A binder for this site on the DUF6968 family protein from Steroidobacteraceae had to cover chemically mixed ground: proline-rich loops, strands with an exposed aromatic ring, and a helix bearing opposite charges side by side. Nonpolar surfaces gain from being buried, whereas polar groups need new partners once they lose their water.

Target sequence: MLNRTFSYIDMNNDCHNVVAIIDAPKKLELPLNAPPGQPGAYACDFRVNGADLDIKGSAFGVDEFHAVLGAFRDLRLQLDALGDRIKFLDIAGWTGIPRMVTLGDSIEVQRRIEAVLDNEHKKRQDELTARRLAAESKEKR

The starting design was a 78-residue minibinder: MKTRKEKIIENIQKVIEELKEVYKKNSSKHSVKLSFLIVVFTYLKDKLENEDEFDESIIKKLKELYKIAKNLIEEVRK

Predicted starting complex, target first:
Amino acid sequence: MLNRTFSYIDMNNDCHNVVAIIDAPKKLELPLNAPPGQPGAYACDFRVNGADLDIKGSAFGVDEFHAVLGAFRDLRLQLDALGDRIKFLDIAGWTGIPRMVTLGDSIEVQRRIEAVLDNEHKKRQDELTARRLAAESKEKR
Amino acid sequence: MKTRKEKIIENIQKVIEELKEVYKKNSSKHSVKLSFLIVVFTYLKDKLENEDEFDESIIKKLKELYKIAKNLIEEVRK
């Protein structure tokens, strides 16, 4: 079982502590007529306790890793719906849970999405370098 | 007239039957994904059949899984 406490500002501007919980993954029982050697499936449940939040769900995977990663993905998406009202480490709108590339797409689509992210990171780094160089150039004039 | 829950269970059963049909006829290329979906849909169907209370989080997950299953079935049938 994994836990994280967030601060949450409700619609009346009241502050609450809320606790996100990810349970240990569990192997699902196979149907009675399952073929021999079938690898099965895993489930990972999550919820948020506190205030009037109705955040919960289950993620599924072919192994424990896949199910847990799905639970983090789904939890992150539900927390994102709260916008700046959710806080982690006193930072509004920040959950400290990384956004994950989509599940269920082909490896080709996944790589294409990841390349877009890499390109955006590179653009930002180039912008910072250009600003530093421009500031240094103005300073020498 | 069927309730919302009864309609959802009926649709899950149809998807399970479709997945099993495709699983029998096809190569090992997709067998892990098909097997996984059969187990998960069976688990969720059993959960809905045996619990009087279910929340919208189960329905939301089923909608997601349904899209994945239909796309996979179409891909395998090509």
């Amino acid at each position: 079982m994994l836990n994280r406490t967030f601060s949450y500002i409700d619609m009346n501007n009241d502050c609450h502590n809320v606790v996100a919980i990810i349970d240990a993954p569990k192997k699902l029982e196979l149907p009675l007529n399952a073929p021999p050697g079938q690898p099965g499936a895993y489930a990972c449940d999550f919820r948020v306790n506190g205030a009037d939040l109705d955040i919960k769900g289950s993620a599924f995977g072919v192994d424990e890793f896949h199910a847990v990663l799905g639970a983090f993905r789904d939890l992150r998406l539900q927390l994102d719906a709260l916008g700046d009202r959710i806080k982690f480490l006193d930072i509004a709108g920040w959950t400290g849970i990384p956004r994950m590339v989509t599940l269920g797409d082909s490896i080709e689509v996944q790589r294409r999405i990841e390349a877009v992210l890499d390109n955006e990171h590179k653009k930002r780094q180039d912008e910072l370098t250009a600003r530093r160089l421009a500031a240094e150039s103005k300073e020498k004039r | 007239m069927k309730t919302r829950k009864e309609k959802i269970i009926e649709n899950i059963q149809k998807v399970i039957e479709e997945l099993k049909e495709v699983y029998k006829k096809n190569s090992s290329k997709h067998s892990v994904k098909l097997s996984f979906l059969i187990v998960v849909f069976t688990y969720l169907k059993d959960k809905l059949e045996n619990e009087d209370e279910f929340d919208e989080s189960i329905i939301k997950k089923l909608k997601e899984l349904y899209k994945i299953a239909k796309n996979l079935i179409e891909e395998v049938r090509k």

Its second helix lay against the target's loops and the strand residue Phe60, while its third reached the target's Arg73 and Asp74. Each step applied swaps to the baseline, the best design up to that point. All structures and binding effects here came from computation, not measurement.

## Step 1: Positions 23 and 39

Y23F/V39A was predicted to stabilize the complex. In the binder's first helix, Tyr23 had made no steady contact, but Phe23, lacking the hydroxyl, lay against the target's Pro31, Asn33 and Pro35. In the second helix, the smaller Ala39 kept target Leu28 and traded Ala41 for Leu30. The binder shifted, gaining loop contacts and losing the salt bridge from its Glu64 to target Arg73. Closer packing on the loop may have helped, though neither swap could be credited alone. Both entered the baseline.

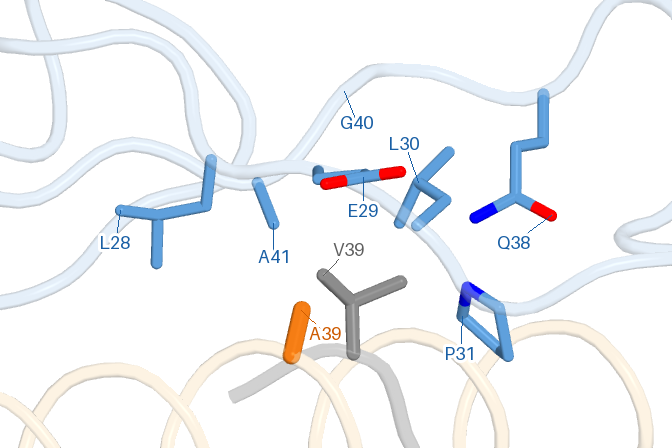
V39A near target Leu28, Leu30 and Ala41, with the old side chain gray, the new one orange and target residues blue. In every panel, a dashed line is a polar contact in that particular model; the text follows the consensus of the predictions, so the two can differ.

## Step 2: Positions 40 and 57

V40W/S57Q was predicted to destabilize the complex greatly. Trp40, like the valine, touched target Phe60, but the binder's Phe36 slid off target Phe60 and Gly61, perhaps crowded by the bulky indole. In the third helix, Ser57's hydrogen bond to the backbone of target Lys56 gave way to Gln57 packing on Lys56 and Gln78. Neither swap was kept.

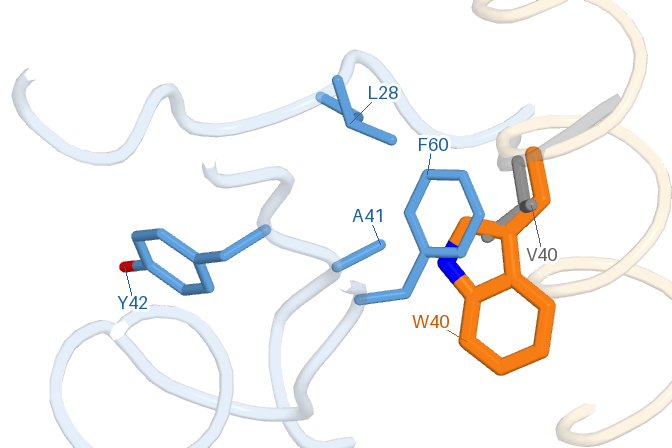
V40W beside target Phe60, Ala41 and Leu28.

## Step 3: Positions 36 and 43

A large destabilization was predicted for F36Y/Y43F, and the baseline stood. Binder Phe36 had covered target Ala41, Phe60, Gly61 and Val62; tyrosine lost Phe60. Binder Phe43 retained the tyrosine's packing and added target Lys26, but could not hydrogen-bond to target Asp45. The pair may have added a hydroxyl in nonpolar surroundings while removing one that had a partner.

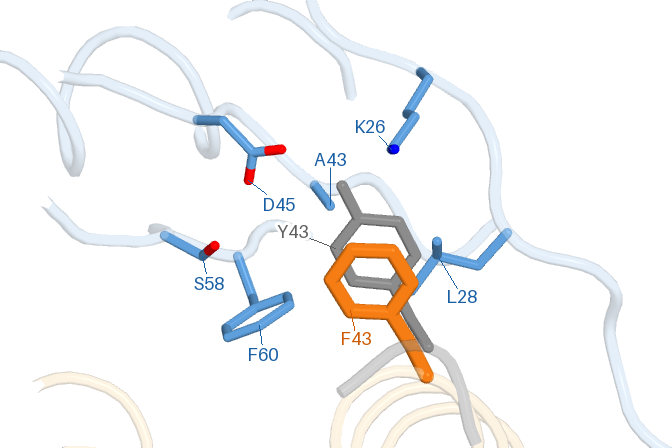
Y43F among target Lys26, Leu28, Asp45 and Phe60.

## Step 4: Positions 35 and 39

With S35F/A39V, the complex was predicted to become more stable. Binder Ser35 had touched target Pro31 and hydrogen-bonded to Gln38. Phenylalanine spread across the loop, meeting Leu30, Pro31, Ala34, Pro35, Gln38 and Gly40, while binder Ser31 took up a hydrogen bond to Gln38. The restored Val39 again met target Leu28 and Ala41, and binder Tyr43 bonded to target Lys26. Aromatic rings pack well on prolines, a plausible source of the gain, although the valine may have contributed. This became the baseline.

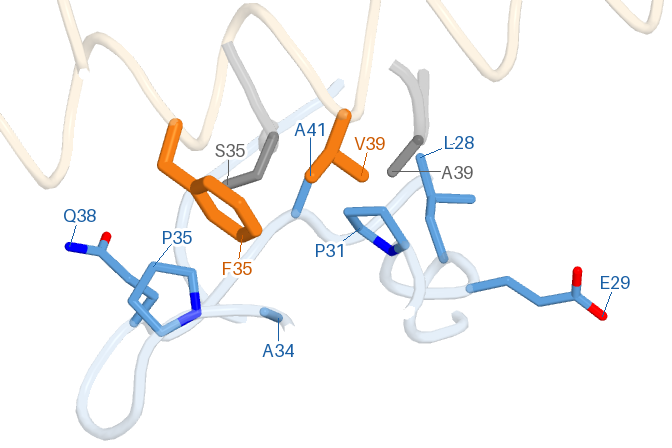
S35F/A39V against target Leu28, Pro31, Pro35, Gln38 and Ala41.

## Step 5: Positions 32 and 61

V32Y/K61H was predicted to destabilize the complex severely and was dropped. Binder Tyr32 touched target Pro39, as valine had. In the third helix, Lys61 had laid its chain on target Phe60 and formed a salt bridge with Asp74; the shorter, mostly neutral histidine offered only a hydrogen bond to Asp74. Binder Glu64 also lost its bridge to target Arg73, present in this baseline, so weaker charge pairing was a plausible cause.

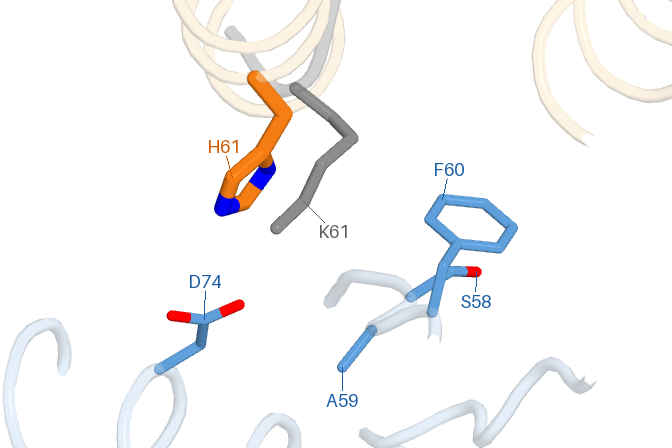
K61H near target Phe60 and Asp74.

## Step 6: Positions 23 and 69

F23Y/A69S left the predicted stability about the same. Binder Phe23 had rested on target Pro35 and Gln38; tyrosine kept the proline and hydrogen-bonded to the glutamine, apparently an even trade. Position 69, in the third helix, made no steady contact either way. The baseline was retained.

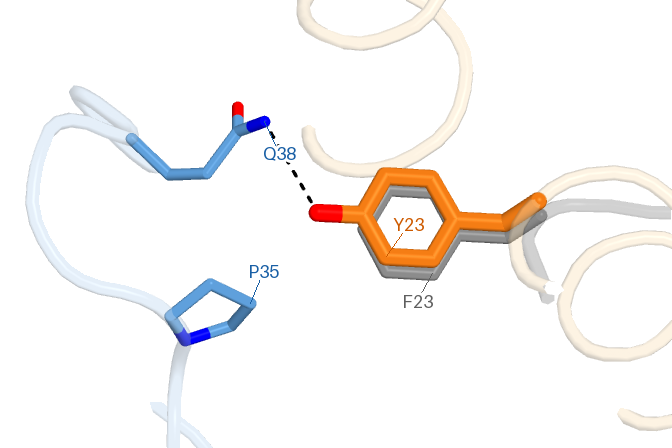
F23Y beside target Pro35 and Gln38.

## Step 7: Positions 23 and 58

Little change in stability was predicted for F23Y/I58L, which was not adopted. Binder Tyr23 again bonded to target Gln38. Neither side chain at third-helix position 58 held onto the target, though binder Leu65 now reached target Phe60. Together, the two tyrosine variants suggested that position 23 accepted either ring.

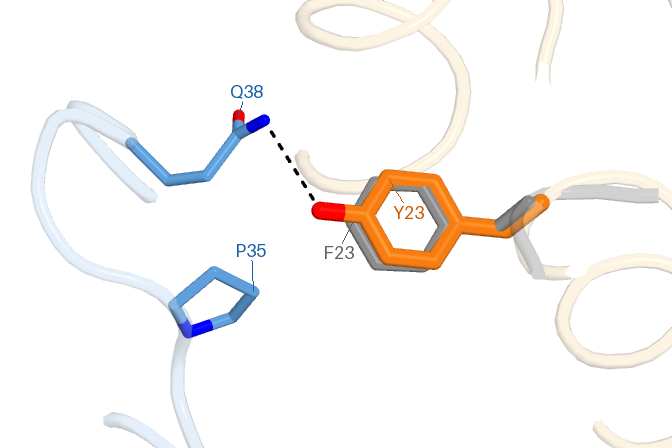
F23Y with target Pro35 and Gln38.

## Step 8: Positions 35 and 36

F35L/F36R was predicted to destabilize the complex sharply and was discarded. The variant could not be placed reliably, so its contacts were unknown. It removed the binder's rings from both the target's proline-rich loop and the patch around Phe60, where arginine's charge would probably be costly to bury.

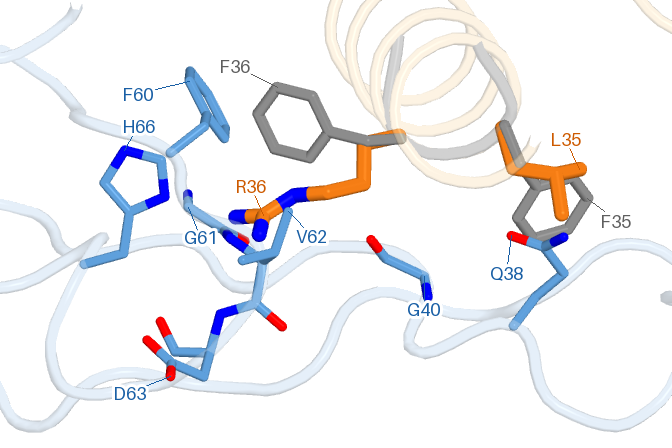
F35L/F36R laid onto the earlier design's pose, near target Gln38, Phe60 and Val62.

## Step 9: Positions 31 and 35

S31D/F35Q also brought a large predicted destabilization, with no dependable binding arrangement. Aspartate put a charge where binder Ser31 had bonded to target Gln38, and glutamine put a polar amide where binder Phe35 had covered the largely nonpolar loop. Either could have been responsible, and neither was kept.

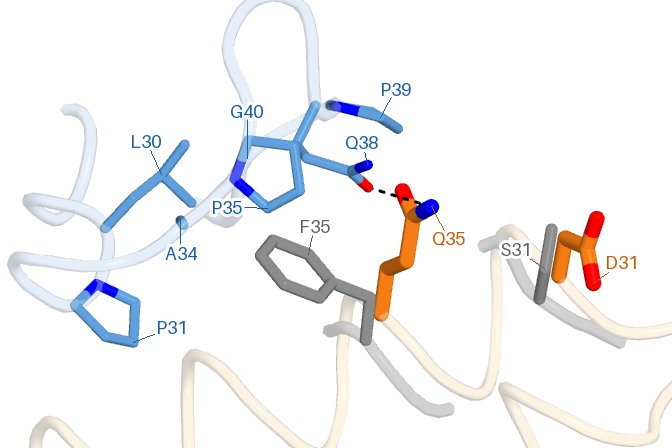
S31D/F35Q by target Pro31, Pro35 and Gln38.

## Step 10: Positions 23 and 44

The complex was predicted to be far less stable with F23R/L44K, so the baseline held. Binder Arg23 hydrogen-bonded to target Gln38 but gave up the ring's packing on Pro35. Second-helix Lys44 still touched target Phe60, bringing a charge where leucine had been purely nonpolar. Binder Phe35 also lost target Pro35 and Gly40, suggesting a looser hold on the loop.

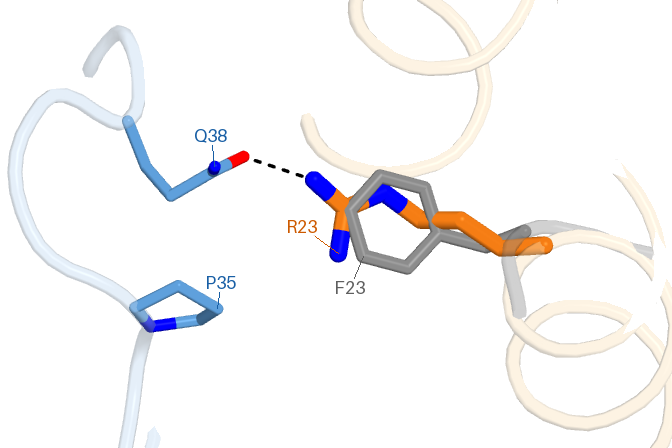
F23R next to target Pro35 and Gln38.

## Step 11: Positions 31 and 61

S31T/K61Y was predicted to destabilize the complex heavily and was set aside. Its position on the target was uncertain. Threonine preserved the hydroxyl that binder Ser31 had offered target Gln38, but tyrosine could not reproduce binder Lys61's salt bridge to target Asp74. As with histidine, the missing charge was a possible cause.

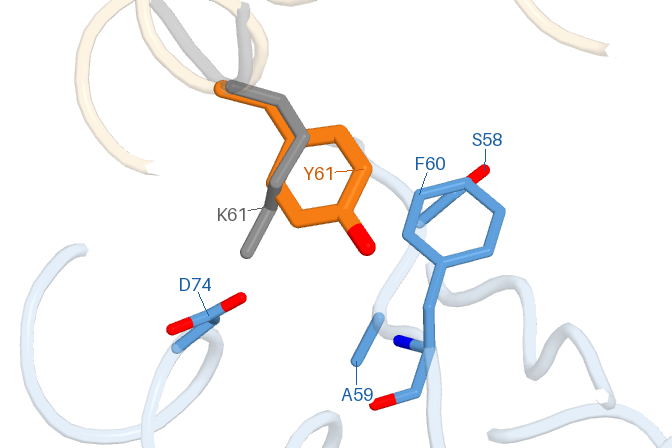
K61Y laid onto the earlier design's pose, near target Phe60 and Asp74.

## Step 12: Positions 39 and 43

For V39P/Y43W, the prediction was a steep destabilization without a trustworthy pose. Proline, which lacks a backbone NH, may have distorted the second helix where binder Val39 had met target Leu28 and Ala41. Tryptophan enlarged the binder ring lying on target Leu28 and Phe60 and removed the hydroxyl available to Lys26. The baseline remained.

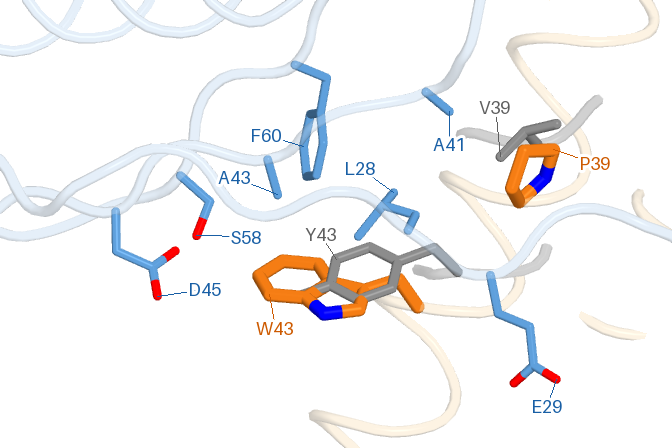
V39P/Y43W near target Leu28, Ala41 and Phe60.

## Step 13: Positions 35 and 57

F35S/S57I was predicted to destabilize the complex greatly and was not retained. Binder Ile57 touched target Lys56, as serine had. Binder Ser35 hydrogen-bonded to target Gln38 but left the rest of the phenylalanine's footprint, and the bonds from binder Ser31 and Tyr43 disappeared. Hydrogen bonding at position 35 seemed a poor substitute for broad packing.

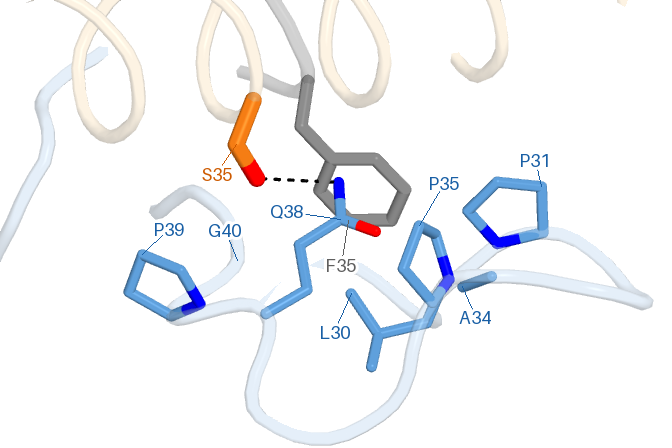
F35S facing target Leu30, Pro31, Pro35 and Gln38.

## Step 14: Positions 33 and 42

K33M/T42D had essentially no effect on predicted stability, and the baseline stayed. Neither second-helix position had been in steady contact with the target. Binder Met33 only grazed target Val62 and binder Asp42 found no partner, which probably explained the tolerance for changing charge there.

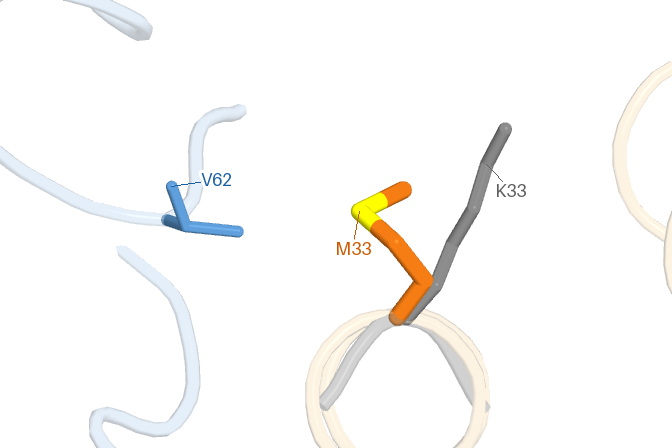
K33M near target Val62.

## Step 15: Positions 31 and 35

S31L/F35R was predicted to destabilize the complex and was passed over. Binder Leu31 could not keep serine's hydrogen bond to target Gln38. Binder Arg35 lay along target Pro35 through Gln38 and bonded to the backbone of Pro35 and Pro36, but left Leu30, Pro31, Ala34 and Gly40. Those new bonds may have made up for part of the lost packing.

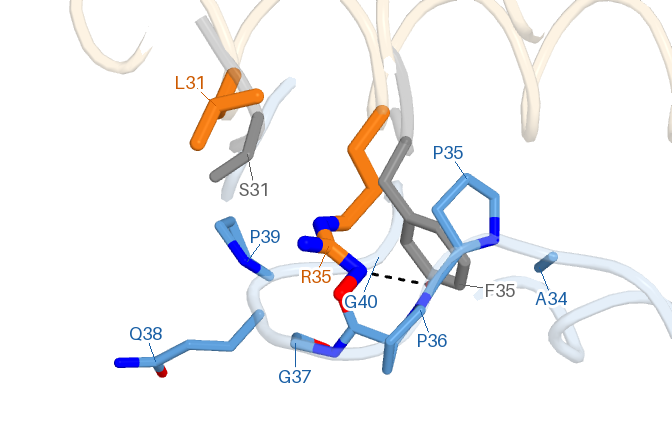
S31L/F35R along target Pro35, Pro36, Gly37 and Gln38.

## Step 16: Positions 35 and 64

A large destabilization was predicted for F35Y/E64R, and neither swap was kept. Binder Tyr35 met target Leu32, Ala34 and Pro35, losing much of the phenylalanine's footprint, perhaps to accommodate its hydroxyl. In the third helix, Arg64 replaced a salt bridge to target Arg73 with a like charge. Repulsion, altered packing or both could account for the loss.

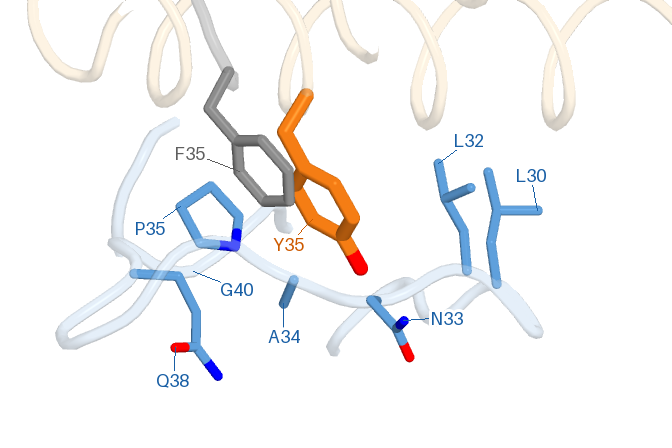
F35Y among target Leu32, Ala34, Pro35 and Gln38.

## What the target asked of a binder

The best design came from step 4 and differed from the start only by Y23F/S35F. It was predicted to form a far more stable complex, with a confidently modelled interface.

Final sequence: MKTRKEKIIENIQKVIEELKEVFKKNSSKHSVKLFFLIVVFTYLKDKLENEDEFDESIIKKLKELYKIAKNLIEEVRK

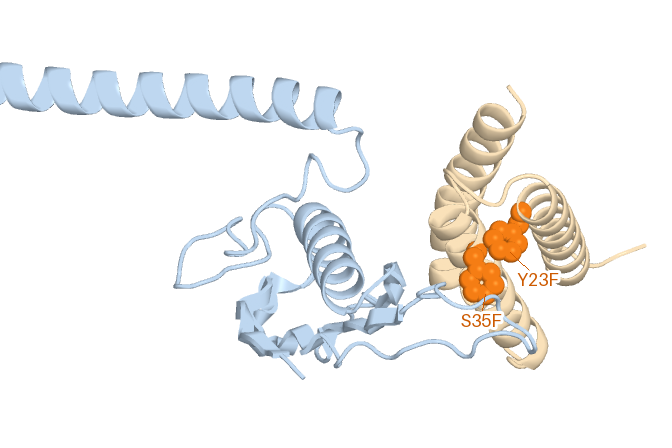
The final complex, with the target pale blue, the binder pale orange and the side chains that differ from the start as orange spheres.

Because swaps came in pairs, individual preferences remained inferences. The predictions favored phenylalanine at binder position 35 to cover the proline-rich loop, supported by phenylalanine or tyrosine at 23 and by Ser31 bonding to target Gln38. Around target Phe60, they favored the binder's nonpolar Phe36, Val40 and Leu44, together with Tyr43, whose hydroxyl found a polar partner. A small nonpolar side chain at 39 suited target Leu28, and binder Lys61 and Glu64 complemented target Asp74 and Arg73. Binder positions 33, 42, 58 and 69 tolerated the swaps tried.

The predictions argued against replacing Phe35 or Phe36, even with tyrosine, and against extra bulk at 40, proline at 39, positive charge at 23 or 44, and loss of the complementary charges at 61 and 64.